Side-chain edits in a minibinder against a probable quinone oxidoreductase

The site on this probable quinone oxidoreductase posed a problem of mixed chemistry: a binder had to cover a largely hydrophobic helical surface while accommodating an arginine and a threonine-rich loop at its edge. Every structure and binding outcome described here was predicted by computation, and none was measured.

Target sequence: MLKGMTVQFLVRRLFKVEPGHTVLVHAAAGGVGSILCQWANSLGATVIGTVSTKEKAAQAKDDGCHHIIIYKEEDFVTRVNEITSGTGVDVVYDSVGKDTFQGSLACLKARGYMVSFGQSSGTPDPLPLSALAVKSLFLTRPSLFHYTTTRDELLEAAGEVFANIALGVLKVRVNHTYPLSQAAQAHTDLESRKTSGSVVLIP

Starting sequence of the 73-residue minibinder: GVDQFLPELMQVFEEYDDLAELLKGIQQVRKNLIKYVKDNADYFKDPEERKDAREMRRMLEKFISMLEKILAQ

The starting binder engaged the site mainly through helices 1, 2 and 4. Phe13 and Phe63 lay against nonpolar target residues, including Ala158, while Asp3 and Asp52 formed salt bridges with target Arg151. Each candidate was made from, and compared with, the best design so far, termed the reference. Residues belong to the binder unless identified as the target's.

(1) The first candidate carried p.Met59Gln in helix 4, where methionine had only grazed target Arg151 and Leu155. The edit appeared to improve predicted binding, and the candidate became the reference. Gln59 rested against target Leu155 in a shifted pose. Ile26 reached target Phe162 and Phe63 reached target Gly159, although Phe13 lost target Leu154. An amide may suit this border between charged and nonpolar surface better than a thioether does.

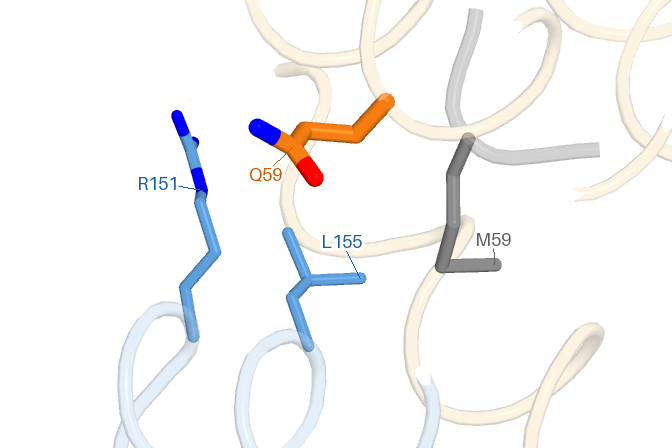
The p.Met59Gln edit beside target Arg151 and Leu155, with the old side chain in gray, the new one in orange and target residues in blue. These views use one predicted model apiece and draw its polar contacts as dashes; a bond that most other predictions lack is treated as absent in the text.

(2) The edit p.Phe63Met replaced a helix 4 ring that covered target Leu155, Ala158, Gly159 and Phe162. Introduced into this binder, it was a predicted setback and was not kept. The pose moved, and Met63 retained only target Leu155 and Phe162, leaving target Gly159 to Met66. Alanine and glycine leave a shallow recess on a helix, which a broad ring probably fills better than a flexible chain.

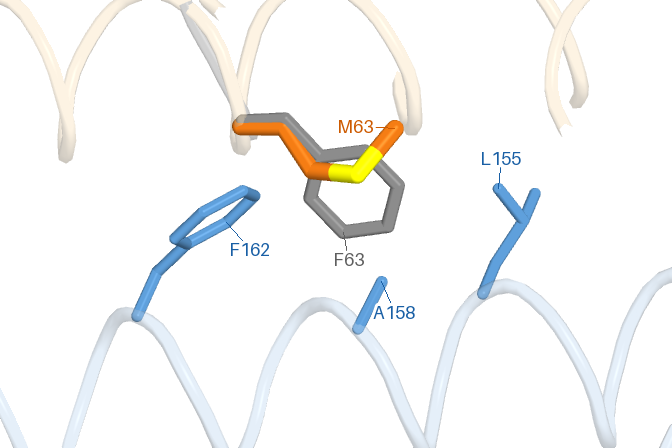
The p.Phe63Met edit with target Leu155, Ala158 and Phe162, the old binder superposed on the new pose.

(3) This candidate combined p.Leu6Lys, p.Tyr16Asn, p.Leu19Met and p.Leu22Tyr. Leu6 in helix 1 had touched target Arg151, and loop residue Tyr16 had brushed target Met1; in helix 2, Leu19 had met target Ile165 and Leu22 target Met1. The binder bearing these edits was predicted to stick better than the reference, and replaced it. Lys6 hydrogen-bonded to the backbone of target Thr148 and lay along target Thr149, Thr150, Arg151 and Leu154. Tyr22 hydrogen-bonded to the backbone of target Met1, both Tyr22 and Met19 reached target Phe162, and Asn16 made no stable contact. The pose also shifted, bringing Leu9 and Phe13 onto target Leu154. Lysine and tyrosine can pair nonpolar contact with a hydrogen bond that leucine cannot supply, a plausible source of the gain, but no single edit could be credited.

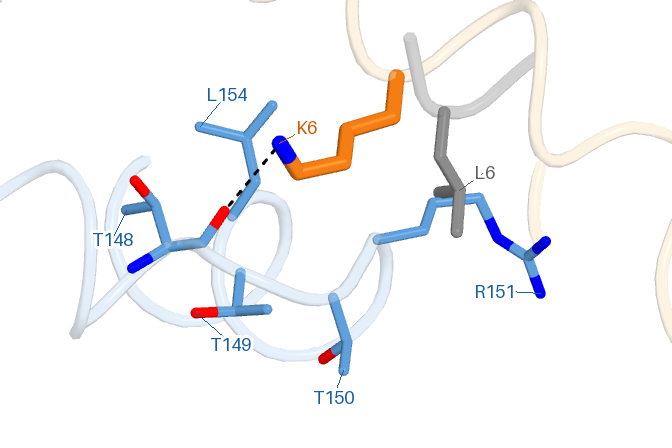
The p.Leu6Lys edit beside target Thr148, Thr149, Thr150, Arg151 and Leu154.

(4) The edit p.Glu8Gln removed a charge from a helix 1 position with no lasting target contact. In summary, the prediction was a large setback, and Glu8 was retained. Gln8 was equally uninvolved, but the pose changed, and Lys6 lay against target Thr148 while losing target Thr150 and Arg151. The effect was presumably indirect, and the contacts did not explain its origin.

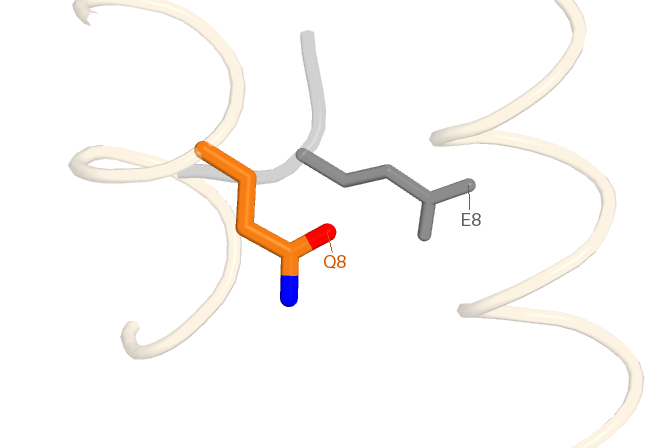
The p.Glu8Gln edit, with no target residue close enough to be drawn.

(5) The edit p.Asn16Tyr restored the original residue in the loop after helix 1, where asparagine had no persistent contact with the target. It appeared to impair predicted binding severely and was discarded. No reliable complex emerged. Because the starting design had accommodated tyrosine, any preference for asparagine probably depended on the other edits made since.

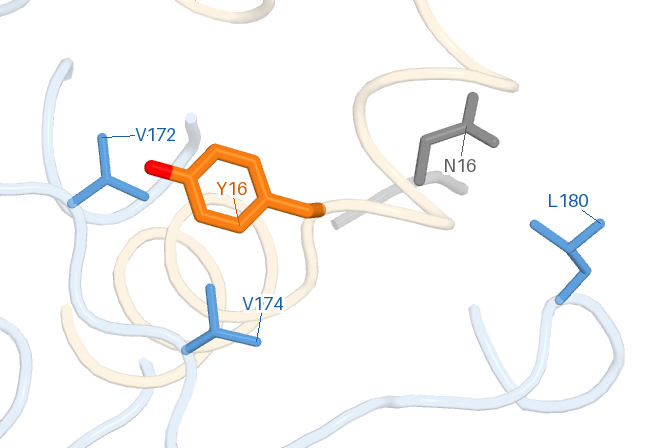
The p.Asn16Tyr edit near target Val172, Val174 and Leu180, with the variant superposed on the reference pose.

(6) Helix 1 received p.Lys6Ile, p.Leu9Tyr, p.Met10Tyr and p.Phe13Met. All of the original residues had touched target Leu154; Lys6 also bonded to the backbone of target Thr148, and Phe13 also covered target Met1, Met5, Ala158 and Phe162. Introduced together, the edits were a major predicted setback and were dropped. The binder could not be placed with confidence. Loss of the lysine's hydrogen bond, crowding by the tyrosines and removal of the phenyl ring were all possible causes.

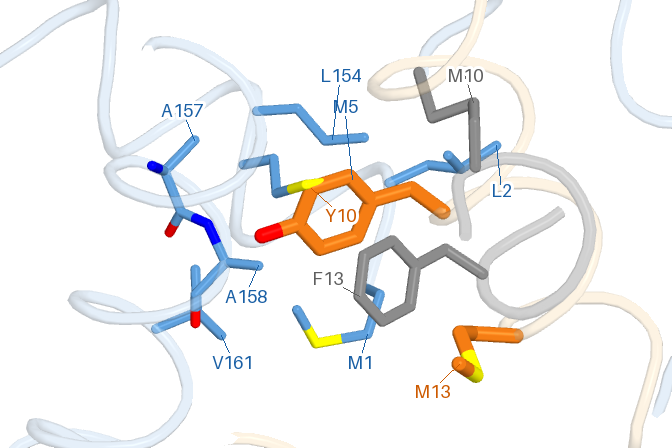
The p.Met10Tyr and p.Phe13Met edits near target Met1, Met5, Leu154 and Ala158, with the variant superposed on the reference pose.

(7) The next candidate combined p.Glu21Asp, p.Ile26Pro, p.Ile70Ala and p.Gln73Met. In helix 2, Glu21 had no steady partner and Ile26 touched target Phe162. Ile70 in helix 4 lay against target Ile165 and Ala166, the latter just within reach of the terminal Gln73. This binder was expected to stick far worse than the reference and was set aside. Its placement was uncertain. Proline may have disrupted helix 2, and alanine would cover less hydrophobic surface than isoleucine, but neither was tested alone.

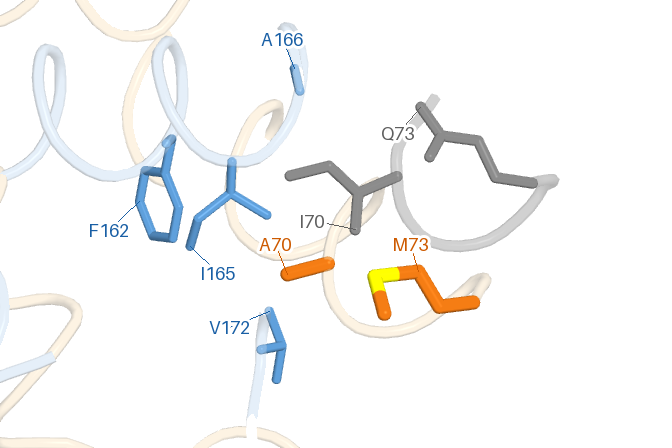
The p.Ile70Ala and p.Gln73Met edits near target Phe162, Ile165 and Ala166, with the variant superposed on the reference pose.

(8) The edits p.Lys6Leu, p.Glu14Met, p.Glu21Leu and p.Gln59Met each replaced a polar residue with a nonpolar one. Lys6 had engaged the target's threonine loop, Glu14 in helix 1 target Leu2, and Gln59 target Leu155, while Glu21 had no regular contact. The computed result was a setback, and the reference stood. Leu6 kept target Arg151 and Leu154 but lost the loop and its hydrogen bond. Met14 and Met59 kept their predecessors' partners, and Leu21 found none. Leu9 and Phe13 lost target Leu154, and Tyr22 lost target Phe162. These losses may have outweighed a new Gln73 hydrogen bond to the backbone of target Ala166 and added contact between Asp52 and target Arg151.

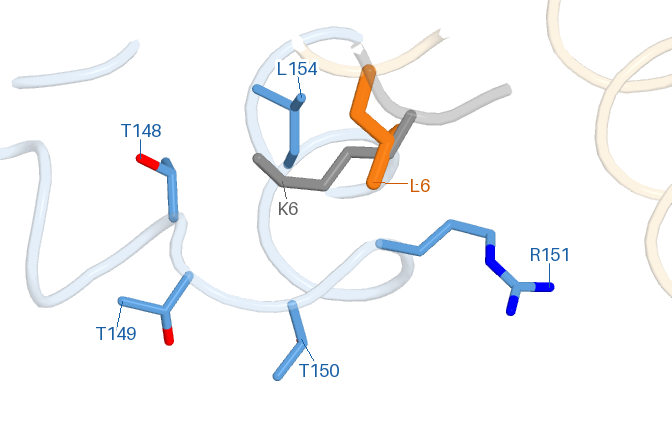
The p.Lys6Leu edit beside target Thr148, Thr149, Thr150, Arg151 and Leu154.

(9) The edit p.Gln11Arg added a positive charge in helix 1, where glutamine made no sustained target contact. It appeared to impair modelled binding greatly and was not adopted. The prediction gave no trustworthy arrangement of the two proteins, and the reference contacts offered no explanation.

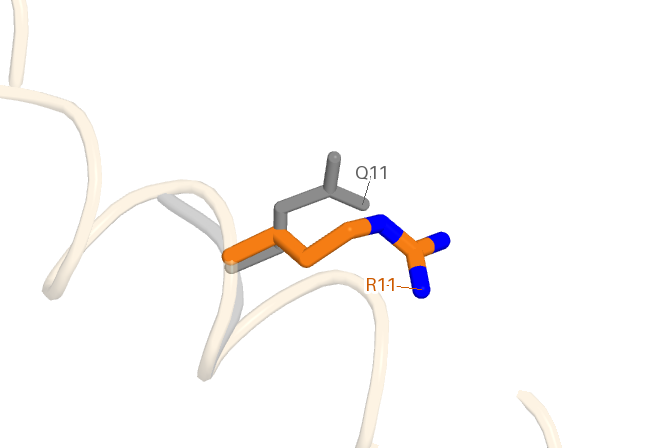
The p.Gln11Arg edit, with the variant superposed on the reference pose and no target residue close enough to be drawn.

(10) The edit p.Asn16Ile put a branched hydrophobic residue in place of the loop asparagine, which had no stable target partner. In this binder it was a large predicted setback, so Asn16 stayed. As with tyrosine, no dependable complex was obtained. Asparagine tolerates backbone angles that disfavor most other residues, and it may have been shaping the turn in this version of the binder.

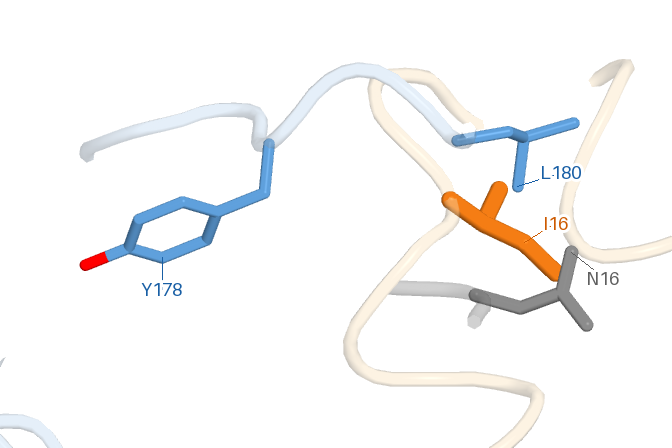
The p.Asn16Ile edit near target Tyr178 and Leu180, with the variant superposed on the reference pose.

(11) The edit p.Gln28Lys added a positive charge in helix 2, where glutamine made no sustained target contact. The binder bearing it was predicted to stick better than the reference and took its place. Lys28 did not engage the target either, so the contacts left the gain unexplained. An effect on helix stability or surface charge was conceivable.

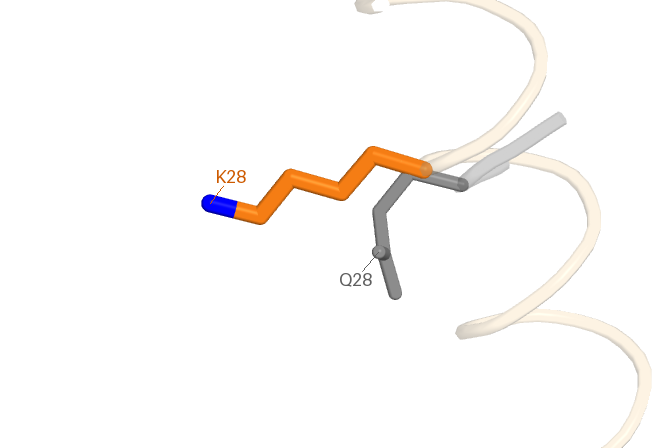
The p.Gln28Lys edit, with no target residue close enough to be drawn.

(12) The edit p.Met19Leu reverted a helix 2 residue that lay against target Ile165. The prediction amounted to a setback, and Met19 was kept. Leu19 retained that contact and added target Val172, so touching more of the target was not sufficient. Unbranched methionine may adapt more easily to this surface, although the contacts did not establish a reason.

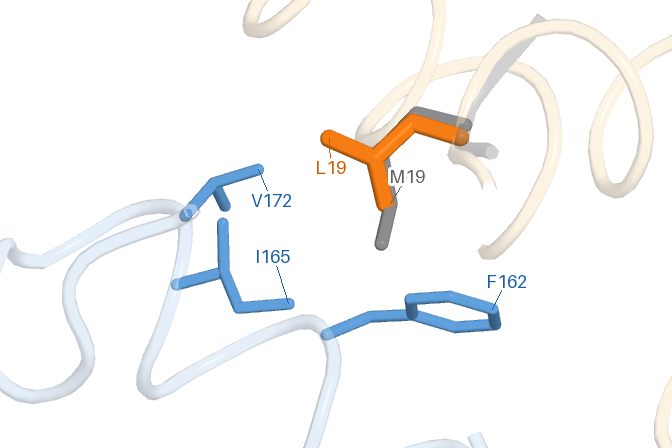
The p.Met19Leu edit beside target Phe162, Ile165 and Val172.

(13) This candidate combined p.Lys6His, p.Met19Ile, p.Phe63Tyr and p.Leu67Val. Lys6 had bonded to the target's threonine loop and Met19 had touched target Ile165; in helix 4, Phe63 had covered target Leu155, Ala158, Gly159 and Phe162, and Leu67 had adjoined target Phe162. The set appeared to impair predicted binding severely and was not carried forward. No convincing binding mode remained. Histidine lacks lysine's reach, tyrosine could bury an unpaired hydroxyl, and beta-branched residues suit helices less well, but these possibilities could not be separated.

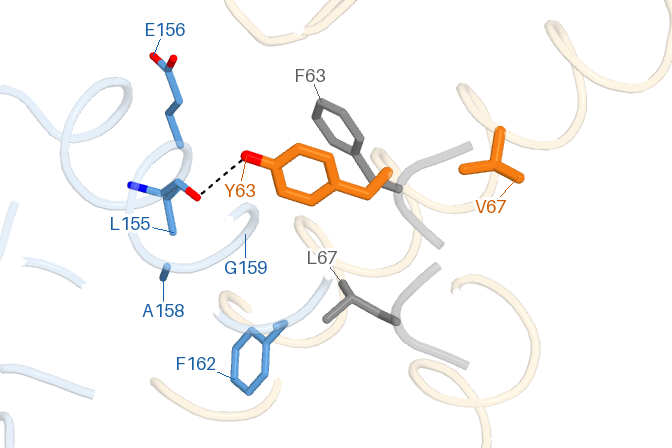
The p.Phe63Tyr and p.Leu67Val edits near target Leu155, Ala158, Gly159 and Phe162.

(14) The edit p.Gln59Met, now made alone, replaced the helix 4 glutamine resting on target Leu155. Introduced into this binder, it was a large predicted setback, and Gln59 remained. In a shifted pose, Met59 met target Arg151 and Leu154, Lys62 took over target Leu155, and Lys6 lost target Thr149, Thr150 and Arg151. In agreement with candidate 1, glutamine seemed to support a more favorable seating of the whole binder. The setback was milder in candidate 8, which included this edit, suggesting that effects were not simply additive.

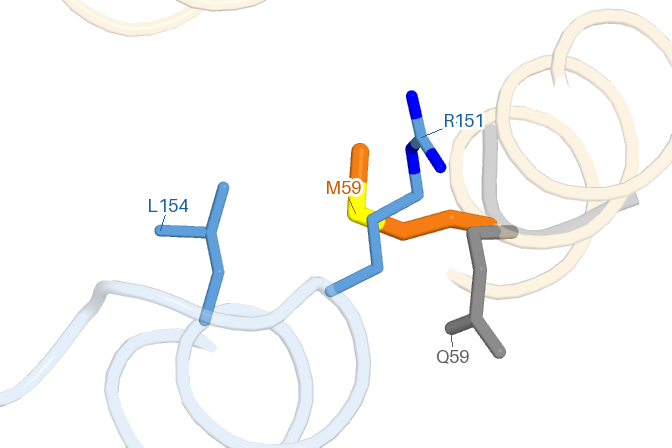
The p.Gln59Met edit with target Arg151 and Leu154, the old binder superposed on the new pose.

(15) The edit p.Phe13Met removed the helix 1 ring that touched target Met1, Met5, Leu154, Ala158 and Phe162. The resulting binder was expected to stick far worse than the reference and was discarded. It could not be positioned reliably. The rigid ring probably bridged the target's N-terminal segment and the helix bearing target Ala158 in a way methionine could not. This edit could have accounted for the result of candidate 6, though that did not clear the edits accompanying it.

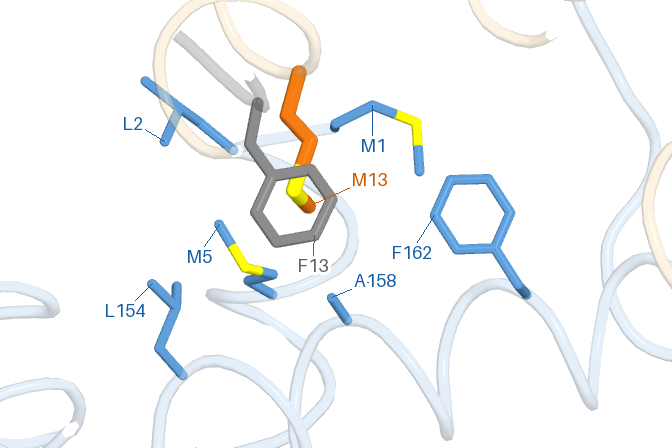
The p.Phe13Met edit among target Met1, Leu2, Met5, Leu154, Ala158 and Phe162.

(16) The edit p.Asp18Glu lengthened an acidic loop residue just before helix 2 that had no lasting target contact. In summary, it was a large computed setback and was not retained. The complex was no longer predicted with confidence, which the contacts did not explain. Aspartate often caps the start of a helix, and the longer glutamate may have done so poorly.

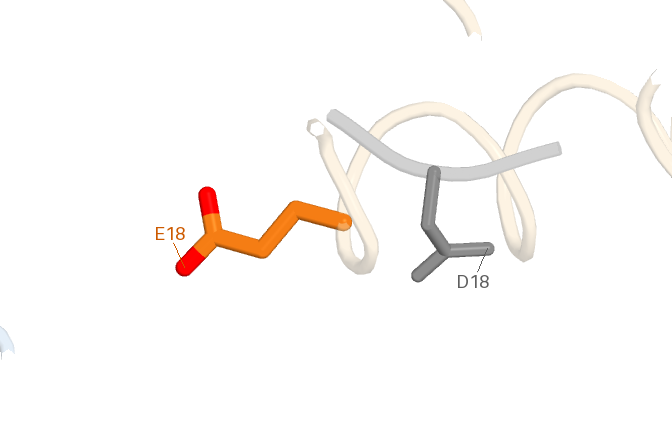
The p.Asp18Glu edit, with the variant superposed on the reference pose and no target residue close enough to be drawn.

(17) This candidate combined p.Lys6Leu, p.Glu14Met, p.Tyr22Thr and p.Lys45Ala. Lys6 and Tyr22 had hydrogen-bonded to the backbones of target Thr148 and Met1, respectively; Glu14 had touched target Leu2, and Lys45 in helix 3 had no steady partner. The edits appeared to impair predicted binding, and the reference was unchanged. Leu6 kept only target Arg151 and Leu154, Met14 added target Phe145, Thr22 met target Phe162, and Ala45 stayed uninvolved. Met19 exchanged target Ile165 for target Met1, and Leu9 lost target Leu154. The new nonpolar contacts may not have compensated for the lost hydrogen bonds, though no edit was isolated.

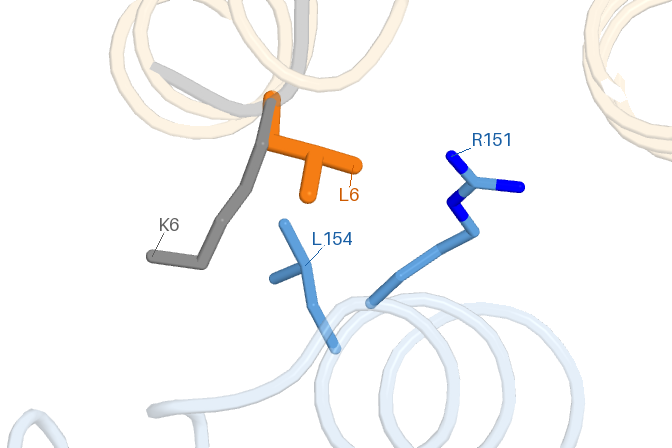
The p.Lys6Leu edit with target Arg151 and Leu154, the old binder superposed on the new pose.

The best design overall was candidate 11, carrying p.Leu6Lys, p.Tyr16Asn, p.Leu19Met, p.Leu22Tyr, p.Gln28Lys and p.Met59Gln. It was predicted to bind far better than the starting design, with a confidently modelled interface.

Final sequence: GVDQFKPELMQVFEENDDMAEYLKGIQKVRKNLIKYVKDNADYFKDPEERKDAREMRRQLEKFISMLEKILAQ

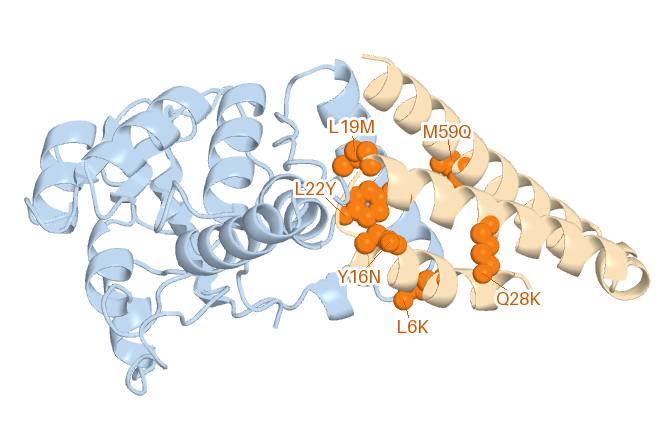
The whole final complex, with the target in pale blue, the binder in pale orange and side chains that differ from the start as orange spheres.

Against this target, the predictions favored a hydrophobic center built on Phe13 and Phe63, whose rings both covered target Ala158 and Phe162; methionine was a poorer substitute at either position. Nonpolar side chains completed this surface: Leu9 and Met10 on target Leu154, Ile26, Met66 and Leu67 on target Phe162, and Met19 and Ile70 on target Ile165, with methionine preferred to leucine at position 19.

At the rim, the predictions favored side chains with polar ends. Gln59 lay beside target Leu155, and Asp3 and Asp52 paired with target Arg151, although these aspartates were never varied. Lys6 and Tyr22 reached the target backbone at Thr148 and Met1, but were tested only within groups of edits. The predictions argued against making this rim more hydrophobic, removing the central rings or replacing loop residues Asn16 and Asp18. They also cautioned against treating positions outside the interface as free to vary: Lys28 was favored, and the edits tried at Glu8 and Gln11 were strongly disfavored, although none of these residues steadily touched the target.